Mutating a minibinder against superoxide dismutase

The starting design was a 63-residue helical minibinder that sat against superoxide dismutase mainly through two loops.

Starting binder: RTPEEAVKLFSLNQGQPFKTKEDIKEYVKEEGLSSPFTEEDIELLKELFPDEFEELKEKYIDN

Target: MKYTLPQLPYSYDALEPYIDATTMEIHHTKHHQAYIDKVNPILTKYPEFENKTLEEILRDLNNLNIDEKDKIIIRNHGGGTINHNLFWQIMGPQKEVDENLKKEVEETFGGVEEFKKIFSETALNHFGSGWAWLVKDENGKLKVYSLPNQDSPYLLGHIPIIGLDVWEHAYYLQYQNRRAEYIQNWWNVLKLL

A model of the two together, with the target as the first chain:
């Protein structure tokens, strides 16, 4: 087995009242684990993956000479695996501001509040299941966009820095259909800014 | 367990509400390839759709 469920750097109730403990436990122990369980058999099937990360595999996915059904599993469940690995790491009960990132965000977007507005609109306006992303593109420039389902920015040759899960499983128990309220409260638990 | 109870348990495990087994089937058809189904979820799908399960799994979950 190539990937395992990471231990969270905080308790399941640490993000209360912004993200409920029940959602955090289900999201981590059920959903993230299910993505890992689905992708691991594919990762062990191909010897060429023995020394590669999912990030490396996803970046090169279209060029791989493997079964097309296995590419679909890697895209969806490999994406789900690394998307959630990042998601847990960028959140926390206390701010741990990345001063270099903050400076880059200010220079690119005209301010942290301007960035939050653009990012929040991107997350809110994403139709269906997906993620909103802050990435570095191939030229090292900050970009904001959304991707459907569990598609990773690595598929585009980009490096994800901040991701917000807007699948209903991320917020529905606490917020129901109120995605905007979820997004607004999530800024309190994004530790990087 | 009743179909209603199976729908409720599947909804809890997925962290989102499904009101009917038909809602679950539509979700599987639209989102199944990217959805995080546990072993328990797979067993609940077998219970809810005993005649259709193998086709749903082949087309929308494993493929």
């Amino acid at each position: 087995m190539k990937y395992t469920l990471p231990q969270l750097p905080y308790s399941y109730d640490a993000l209360e009242p912004y993200i409920d403990a029940t959602t955090m436990e289900i999201h981590h122990t059920k959903h993230h684990q299910a993505y890992i369980d689905k992708v691991n058999p594919i990762l062990t099937k191909y010897p060429e993956f023995e020394n590669k990360t999912l990030e490396e595999i996803l970046r090169d996915l279209n060029n791989l000479n493997i079964d097309e059904k296995d590419k679909i599993i890697i895209r969806n469940h490999g994406g789900g695996t690394i998307n959630h690995n990042l998601f847990w790491q960028i959140m926390g009960p206390q701010k741990e501001v990345d001063e270099n990132l903050k400076k880059e965000v200010e220079e690119t977007f005209g301010g942290v509040e301007e960035f939050k507005k653009i990012f929040s609109e991107t997350a809110l306006n994403h139709f269906g299941s997906g993620w909103a992303w802050l990435v570095k593109d191939e030229n090292g420039k900050l970009k904001v966009y959304s991707l459907p389902n569990q598609d990773s920015p690595y598929l585009l040759g980009h490096i994800p820095i901040i991701g917000l899960d807007v699948w209903e499983h991320a917020y529905y128990l606490q917020y129901q259909n109120r995605r905007a309220e979820y997004i607004q409260n999530w800024w309190n638990v994004l530790k990087l800014l | 367990r009743t179909p209603e109870e199976a729908v409720k348990l599947f909804s809890l495990n997925q962290g989102q509400p499904f009101k009917t087994k038909e809602d679950i089937k539509e979700y599987v058809k639209e989102e199944g390839l990217s959805s995080p189904f546990t072993e328990e979820d797979i067993e609940l799908l077998k219970e809810l759709f005993p005649d259709e399960f193998e086709e749903l799994k082949e087309k929308y979950i494993d493929n």

All structures here were modelled, and the effects on binding are estimates drawn from them that have not been tested by experiment.

At the end of binder helix 1, Q14 made a backbone hydrogen bond with target H31, and P17 in the following loop lay against target Y172. In the loop after helix 2, binder L33 had backbone hydrogen bonds with target N76 and H77. Binder S34 had one with target Y35 and nestled against target N76, N149 and W167, while binder P36 rested on target H31 and Y35. Near the C-terminus, binder D62 formed a salt bridge with target K38.

Each candidate was made from the best design so far, called the template. Mutations always refer to the binder.

1. Q14->Y/G15->L/L33->H was predicted to improve binding and became the template. Glycine 15 had only grazed the target, whereas leucine packed against target T23, I26 and H169. Y14 kept the backbone hydrogen bond with target H31 and added packing against it, and H33 kept the backbone bonds with target N76 and H77. The added nonpolar contact at positions 14 and 15 was the likeliest source of the gain, although no mutation was isolated.

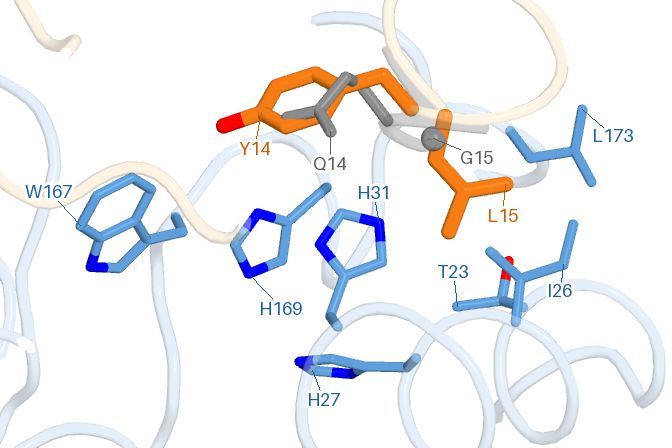
G15->L and Q14->Y near target T23, I26, H31 and H169, with old side chains in gray, new ones in orange and target residues in blue. The close-ups each come from a single predicted structure, whose polar contacts are dashed; the text goes by what most predictions agree on, which may be fewer bonds.

2. Y14->Q/L15->E/P36->G was predicted to be very harmful, and the binder could no longer be placed reliably. The mutations removed the ring lying on target H31, put a charge where leucine had met target T23, I26 and H169, and replaced the proline on target H31, Y35 and H169 with flexible glycine. Burying a carboxylate and loosening a loop are both usually costly, so several causes were plausible.

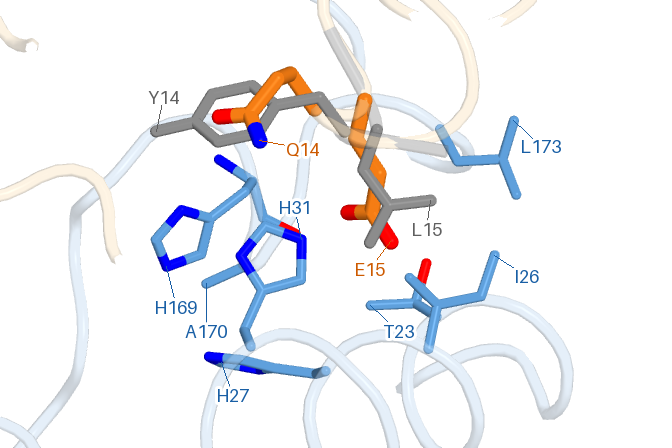
L15->E and Y14->Q overlaid on the template's pose, with target T23, I26, H31 and H169.

3. Q16->H was predicted to be neutral, and the template kept its glutamine. Histidine packed against target E168, which glutamine had only brushed. Around target H31, binder N13 gained a backbone hydrogen bond and L15 gained packing, while Y14 lost its packing. The loop seemed to have rearranged its contacts for no net benefit.

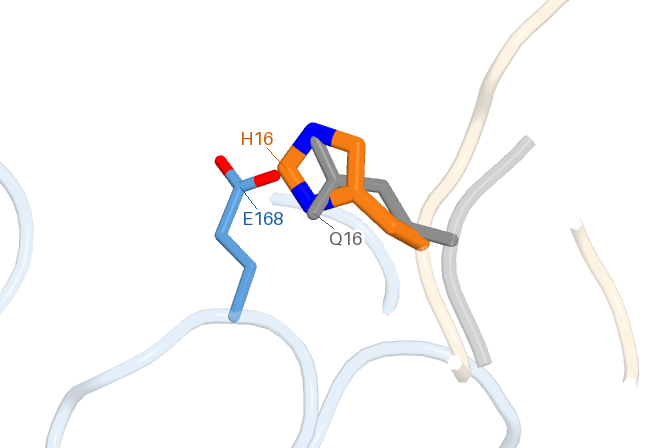
Q16->H beside target E168.

4. With Y14->F/P17->F/I61->V, predicted affinity was far lower, and no dependable binding mode emerged. In the template, Y14 had lain against target H31 and P17 against target Y172, while I61 had hardly reached target K38. Exchanging a compact, rigid proline for a bulky aromatic looked the most disruptive, but the lost tyrosine hydroxyl or the smaller side chain in helix 4 could also have mattered.

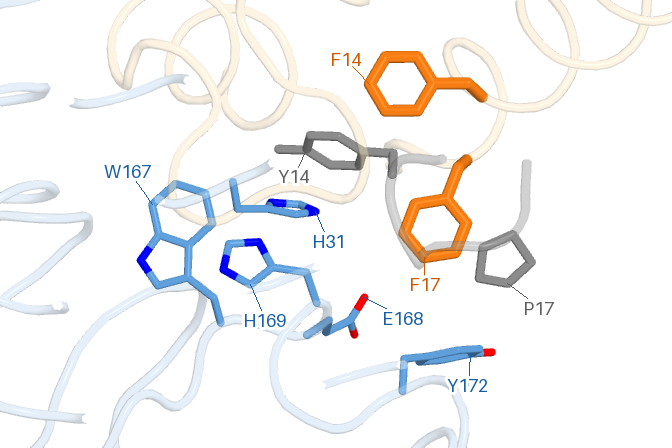
Y14->F and P17->F superimposed on the template's pose, near target H31, H169 and Y172.

5. E58->R was predicted to impair binding severely, leaving the binder's placement uncertain. E58, in helix 4, had made no consistent contact with the target, so the contacts did not explain this. One possibility was that reversing the charge was unfavorable near target lysines such as K69.

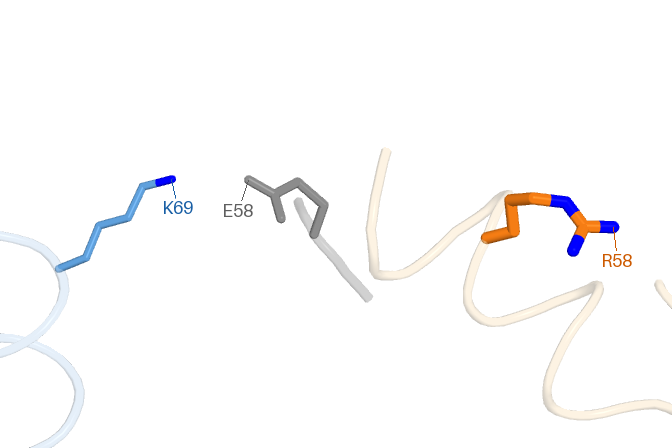
E58->R overlaid on the template's pose, with target K69.

6. N13->F/L15->Y/P36->A was predicted to be strongly deleterious and gave no trustworthy complex. N13 had hydrogen-bonded to target K30, which a phenylalanine side chain cannot do. Tyrosine may have been too large for the leucine's place among target T23, I26 and H169, and alanine lacked the proline ring that had covered target H31, Y35 and H169. Their separate effects could not be told apart.

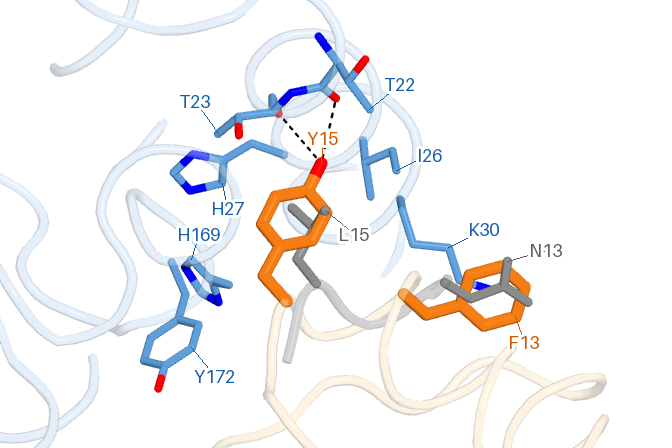
L15->Y and N13->F with target T23, I26, K30 and H169.

7. H33->L, a return to the starting residue, was predicted to be helpful and was carried forward. Position 33 kept its backbone hydrogen bond with target H77 and lost the one with N76, while binder I61 gained a backbone bond with target K38. Leucine may have suited the loop's shape or nonpolar surroundings better. This suggested that histidine had been a passenger in candidate 1, carried along by the other two mutations.

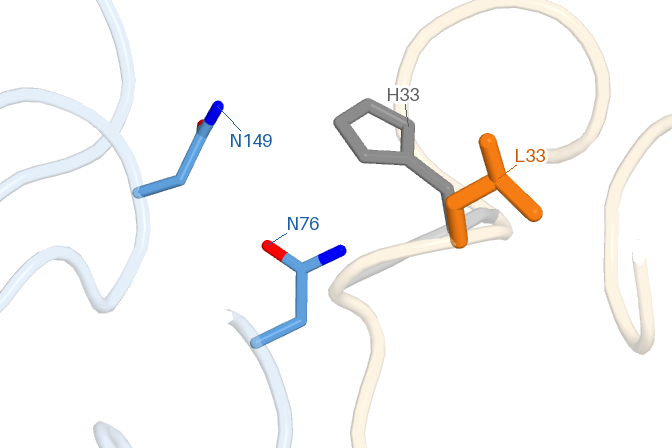
H33->L beside target N76 and N149.

8. Predicted affinity fell sharply with P17->K/S34->D, and the binder had no well-defined position. S34 had occupied a close-fitting spot against target N76, N149 and W167, with a backbone bond to target Y35. Aspartate there probably meant stripping water from a charged group with little room for it. Lysine at 17 also removed the proline that had met target Y172, so either mutation could have been responsible.

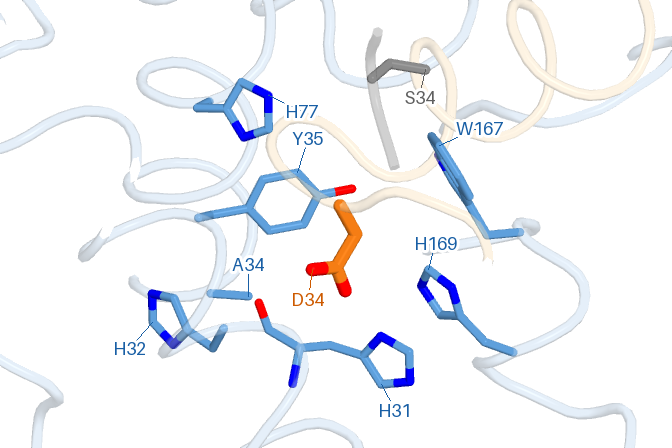
S34->D placed on the template's pose, among target H31, Y35, H77 and W167.

9. L15->Q/T38->A was predicted to be very harmful, with no convincing bound arrangement. Glutamine brought a polar amide to the patch formed by target T23, I26 and H169, and alanine trimmed the loop threonine that had leaned on target K30. The outcome fitted a preference for an aliphatic residue at 15, without excluding a role for T38.

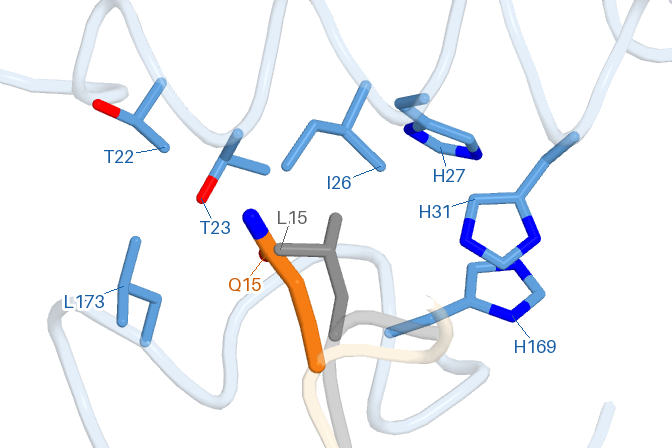
L15->Q overlaid on the template's pose, near target T23, I26, H27 and H169.

10. E31->D/L33->V was predicted to impair binding and was dropped. Binder E31, in helix 2, had skimmed target S129, N149 and W167, and the shorter aspartate skimmed only N149. V33 retained the backbone bond with target H77, but binder P36 lost its packing against target H169. A beta-branched valine may have shifted the loop, though the change at 31 could have contributed.

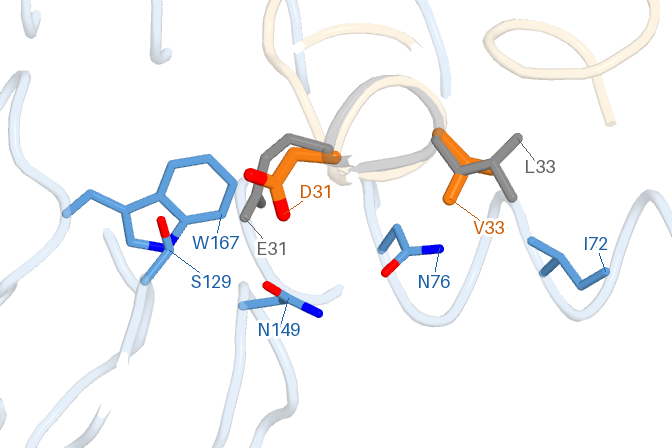
L33->V and E31->D with target I72, N76, S129, N149 and W167.

11. Y27->I/E31->K was predicted to be highly beneficial and became the template. Where glutamate had made only glancing contact, K31 hydrogen-bonded to target S129 and packed against it, as suits a long side chain with a donor at its tip. Also in helix 2, Y27 had brushed target W167, whereas I27 had no lasting target contact. Elsewhere, binder N13 gained a backbone bond with target H31, and L15 extended its packing to target H27 and H31. Binder Y14 lost both its bond and its packing with target H31, and I61 lost its bond with target K38. Lysine offered the more direct explanation, but removing the bulky tyrosine may have helped the binder settle.

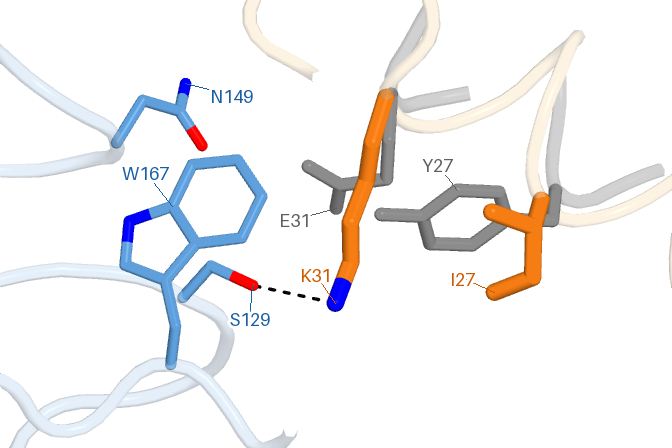
E31->K and Y27->I near target S129, N149 and W167.

12. For Y14->Q/S35->A, predicted affinity was much lower, and the complex could not be modelled with confidence. By this stage Y14 only grazed target H31, W167 and H169, and the loop residue S35 only grazed target Y35, H77 and W167. Such light contacts did not account for so large a loss.

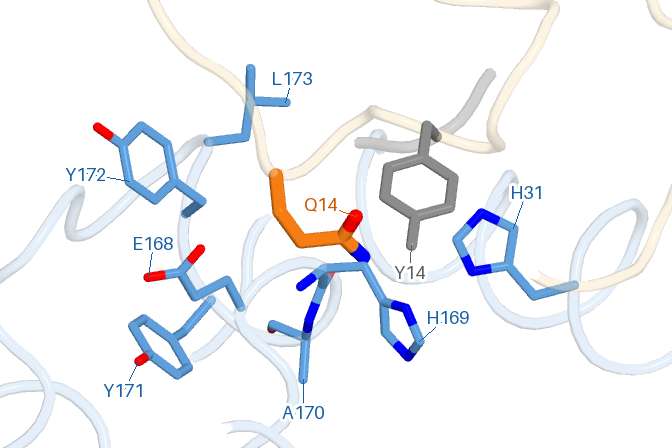
Y14->Q superimposed on the template's pose, with target H31, E168, H169 and Y172.

13. S35->A alone was predicted to be strongly deleterious, again without a reliable placement. Removing one hydroxyl was therefore enough, despite the serine's marginal contact with target Y35, H77 and W167. Serine often stabilizes a turn by bonding to nearby backbone, so S35 may have held its binder neighbors S34 and P36 in position.

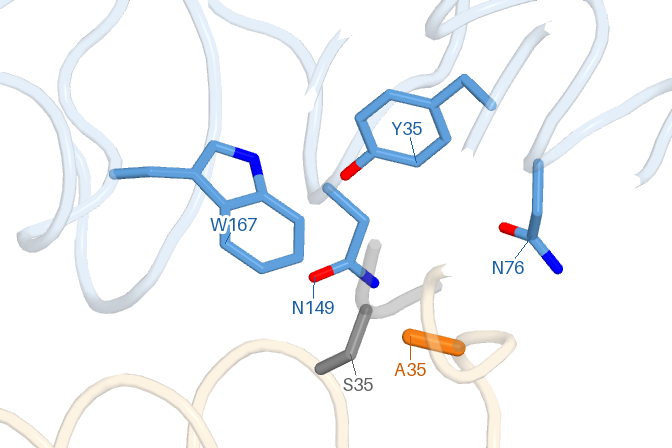
S35->A placed on the template's pose, beside target Y35, N76, N149 and W167.

14. Y14->Q/K31->E was predicted to impair binding greatly, and no clear docking geometry remained even with S35 intact. Glutamate reversed the charge of the lysine that had engaged target S129, and glutamine removed the ring near target H31. Both residues had been compatible with a bound model in the starting design, so their cost probably depended on the surrounding sequence.

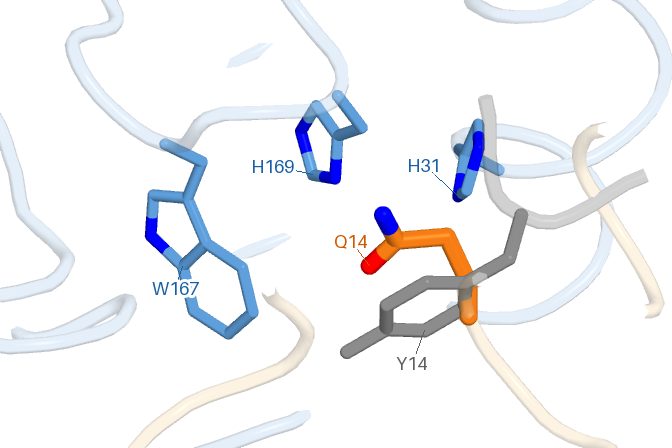
Y14->Q with target H31, W167 and H169.

15. Y14->Q/K31->E/S35->A was predicted to be very harmful, leaving the binding mode unresolved. It replaced the partner of target S129 along with two residues that lightly touched target W167. Since S35->A had been so damaging alone, this said little more about the other two mutations.

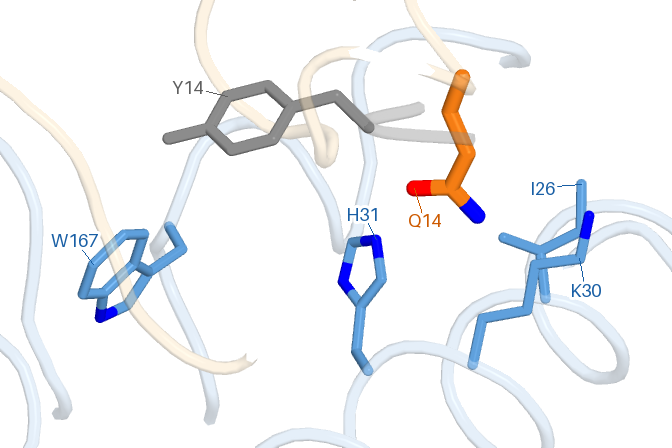
Y14->Q overlaid on the template's pose, near target I26, K30, H31 and W167.

16. L15->Y/P17->A/S35->E gave a far lower predicted affinity and no credible complex. L15 had been surrounded by target T23, I26, H27, H31 and H169, probably leaving little space for tyrosine. Alanine removed the proline ring from target Y172, and glutamate put a longer, charged group in place of the sensitive serine. Any of these might have sufficed.

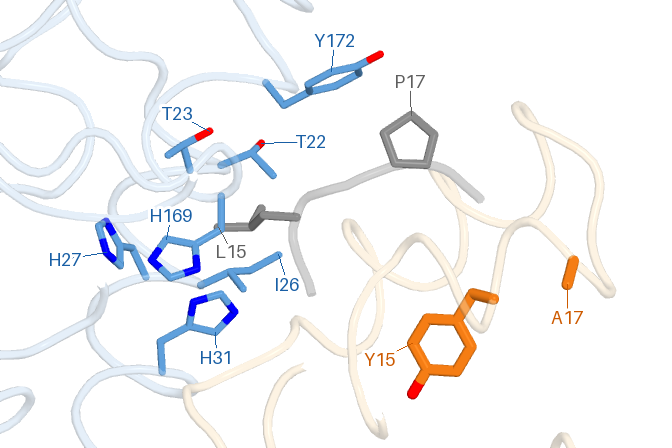
L15->Y and P17->A laid over the template's pose, with target T23, I26, H27, H31, H169 and Y172.

17. Y14->Q/I27->Y/S35->A was predicted to be severely deleterious, with the binder's position again uncertain. I27 had made no steady target contact, and Y14 and S35 only faint ones. Restoring the tyrosine that once brushed target W167 did not rescue the pair of mutations from candidate 12.

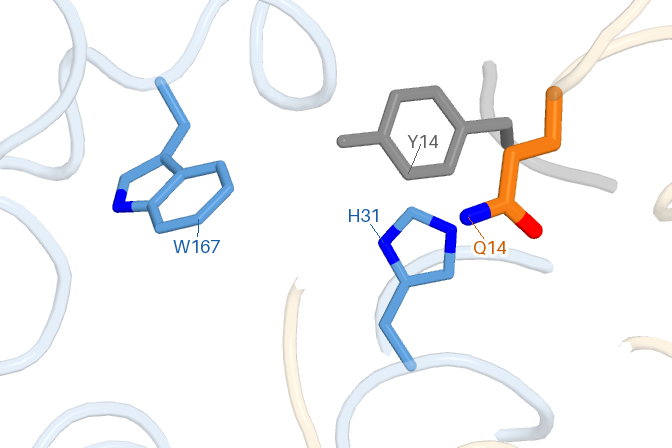
Y14->Q placed on the template's pose, beside target H31 and W167.

18. Q16->M was predicted to be highly harmful and yielded no dependable bound structure. In this template, Q16 hydrogen-bonded to target E168. Methionine is similar in size but has no side-chain donor for a carboxylate, so losing that polar pairing was the likely cause. This agreed with the tolerance of histidine, also a donor, in an earlier template.

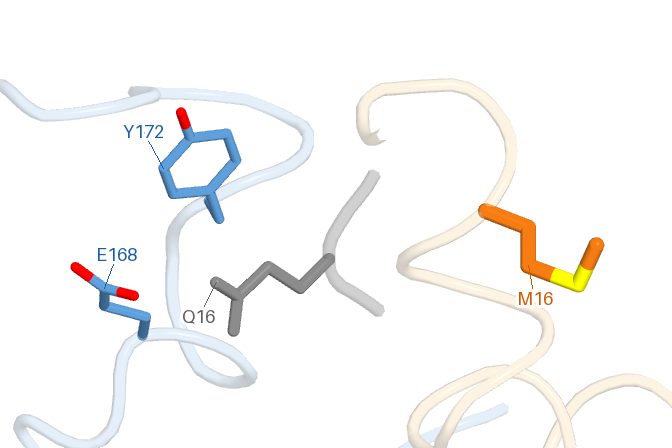
Q16->M overlaid on the template's pose, with target E168 and Y172.

The best design overall was candidate 11, which differed from the start by Q14->Y/G15->L/Y27->I/E31->K. Its predicted affinity was far higher than the starting design's, and its interface was modelled with confidence.

Final binder: RTPEEAVKLFSLNYLQPFKTKEDIKEIVKEKGLSSPFTEEDIELLKELFPDEFEELKEKYIDN

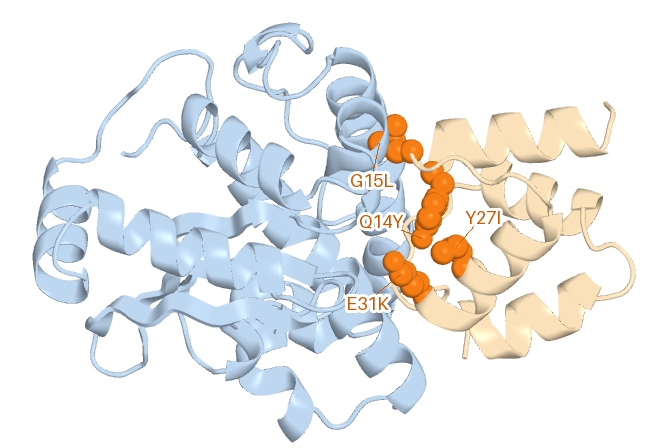
The whole final complex, with the target in pale blue, the binder in pale orange and the side chains that differ from the start as orange spheres.

In and around the binder's first loop, the predictions favored a medium-sized aliphatic residue at 15, with leucine covering target T23, I26, H27, H31 and H169. Beside it, L12 packed against target I26 and P17 against target Y172, while polar N13 and Q16 hydrogen-bonded to target K30 and E168, respectively. Tyrosine was the favored residue at 14, although it was never changed alone.

In the second loop, they favored leucine at 33, with its backbone bond to target H77, small serines at 34 and 35 near target Y35 and W167, and proline at 36 against target H31, Y35 and H169. Lysine at 31, introduced together with isoleucine at 27, engaged target S129. Binder T38 against target K30 and the acidic D62 opposite target K38 completed the interface.

The clearest things to avoid, each predicted from a single mutation, were methionine at 16, histidine in place of leucine at 33, alanine at 35 and arginine at 58. Combined mutations also argued, less directly, against polar or aromatic residues at 15, acidic residues at 31 or 34, and replacing the proline at 17 or 36. Positions 35 and 58 showed that a residue with little or no target contact could still matter greatly to predicted binding.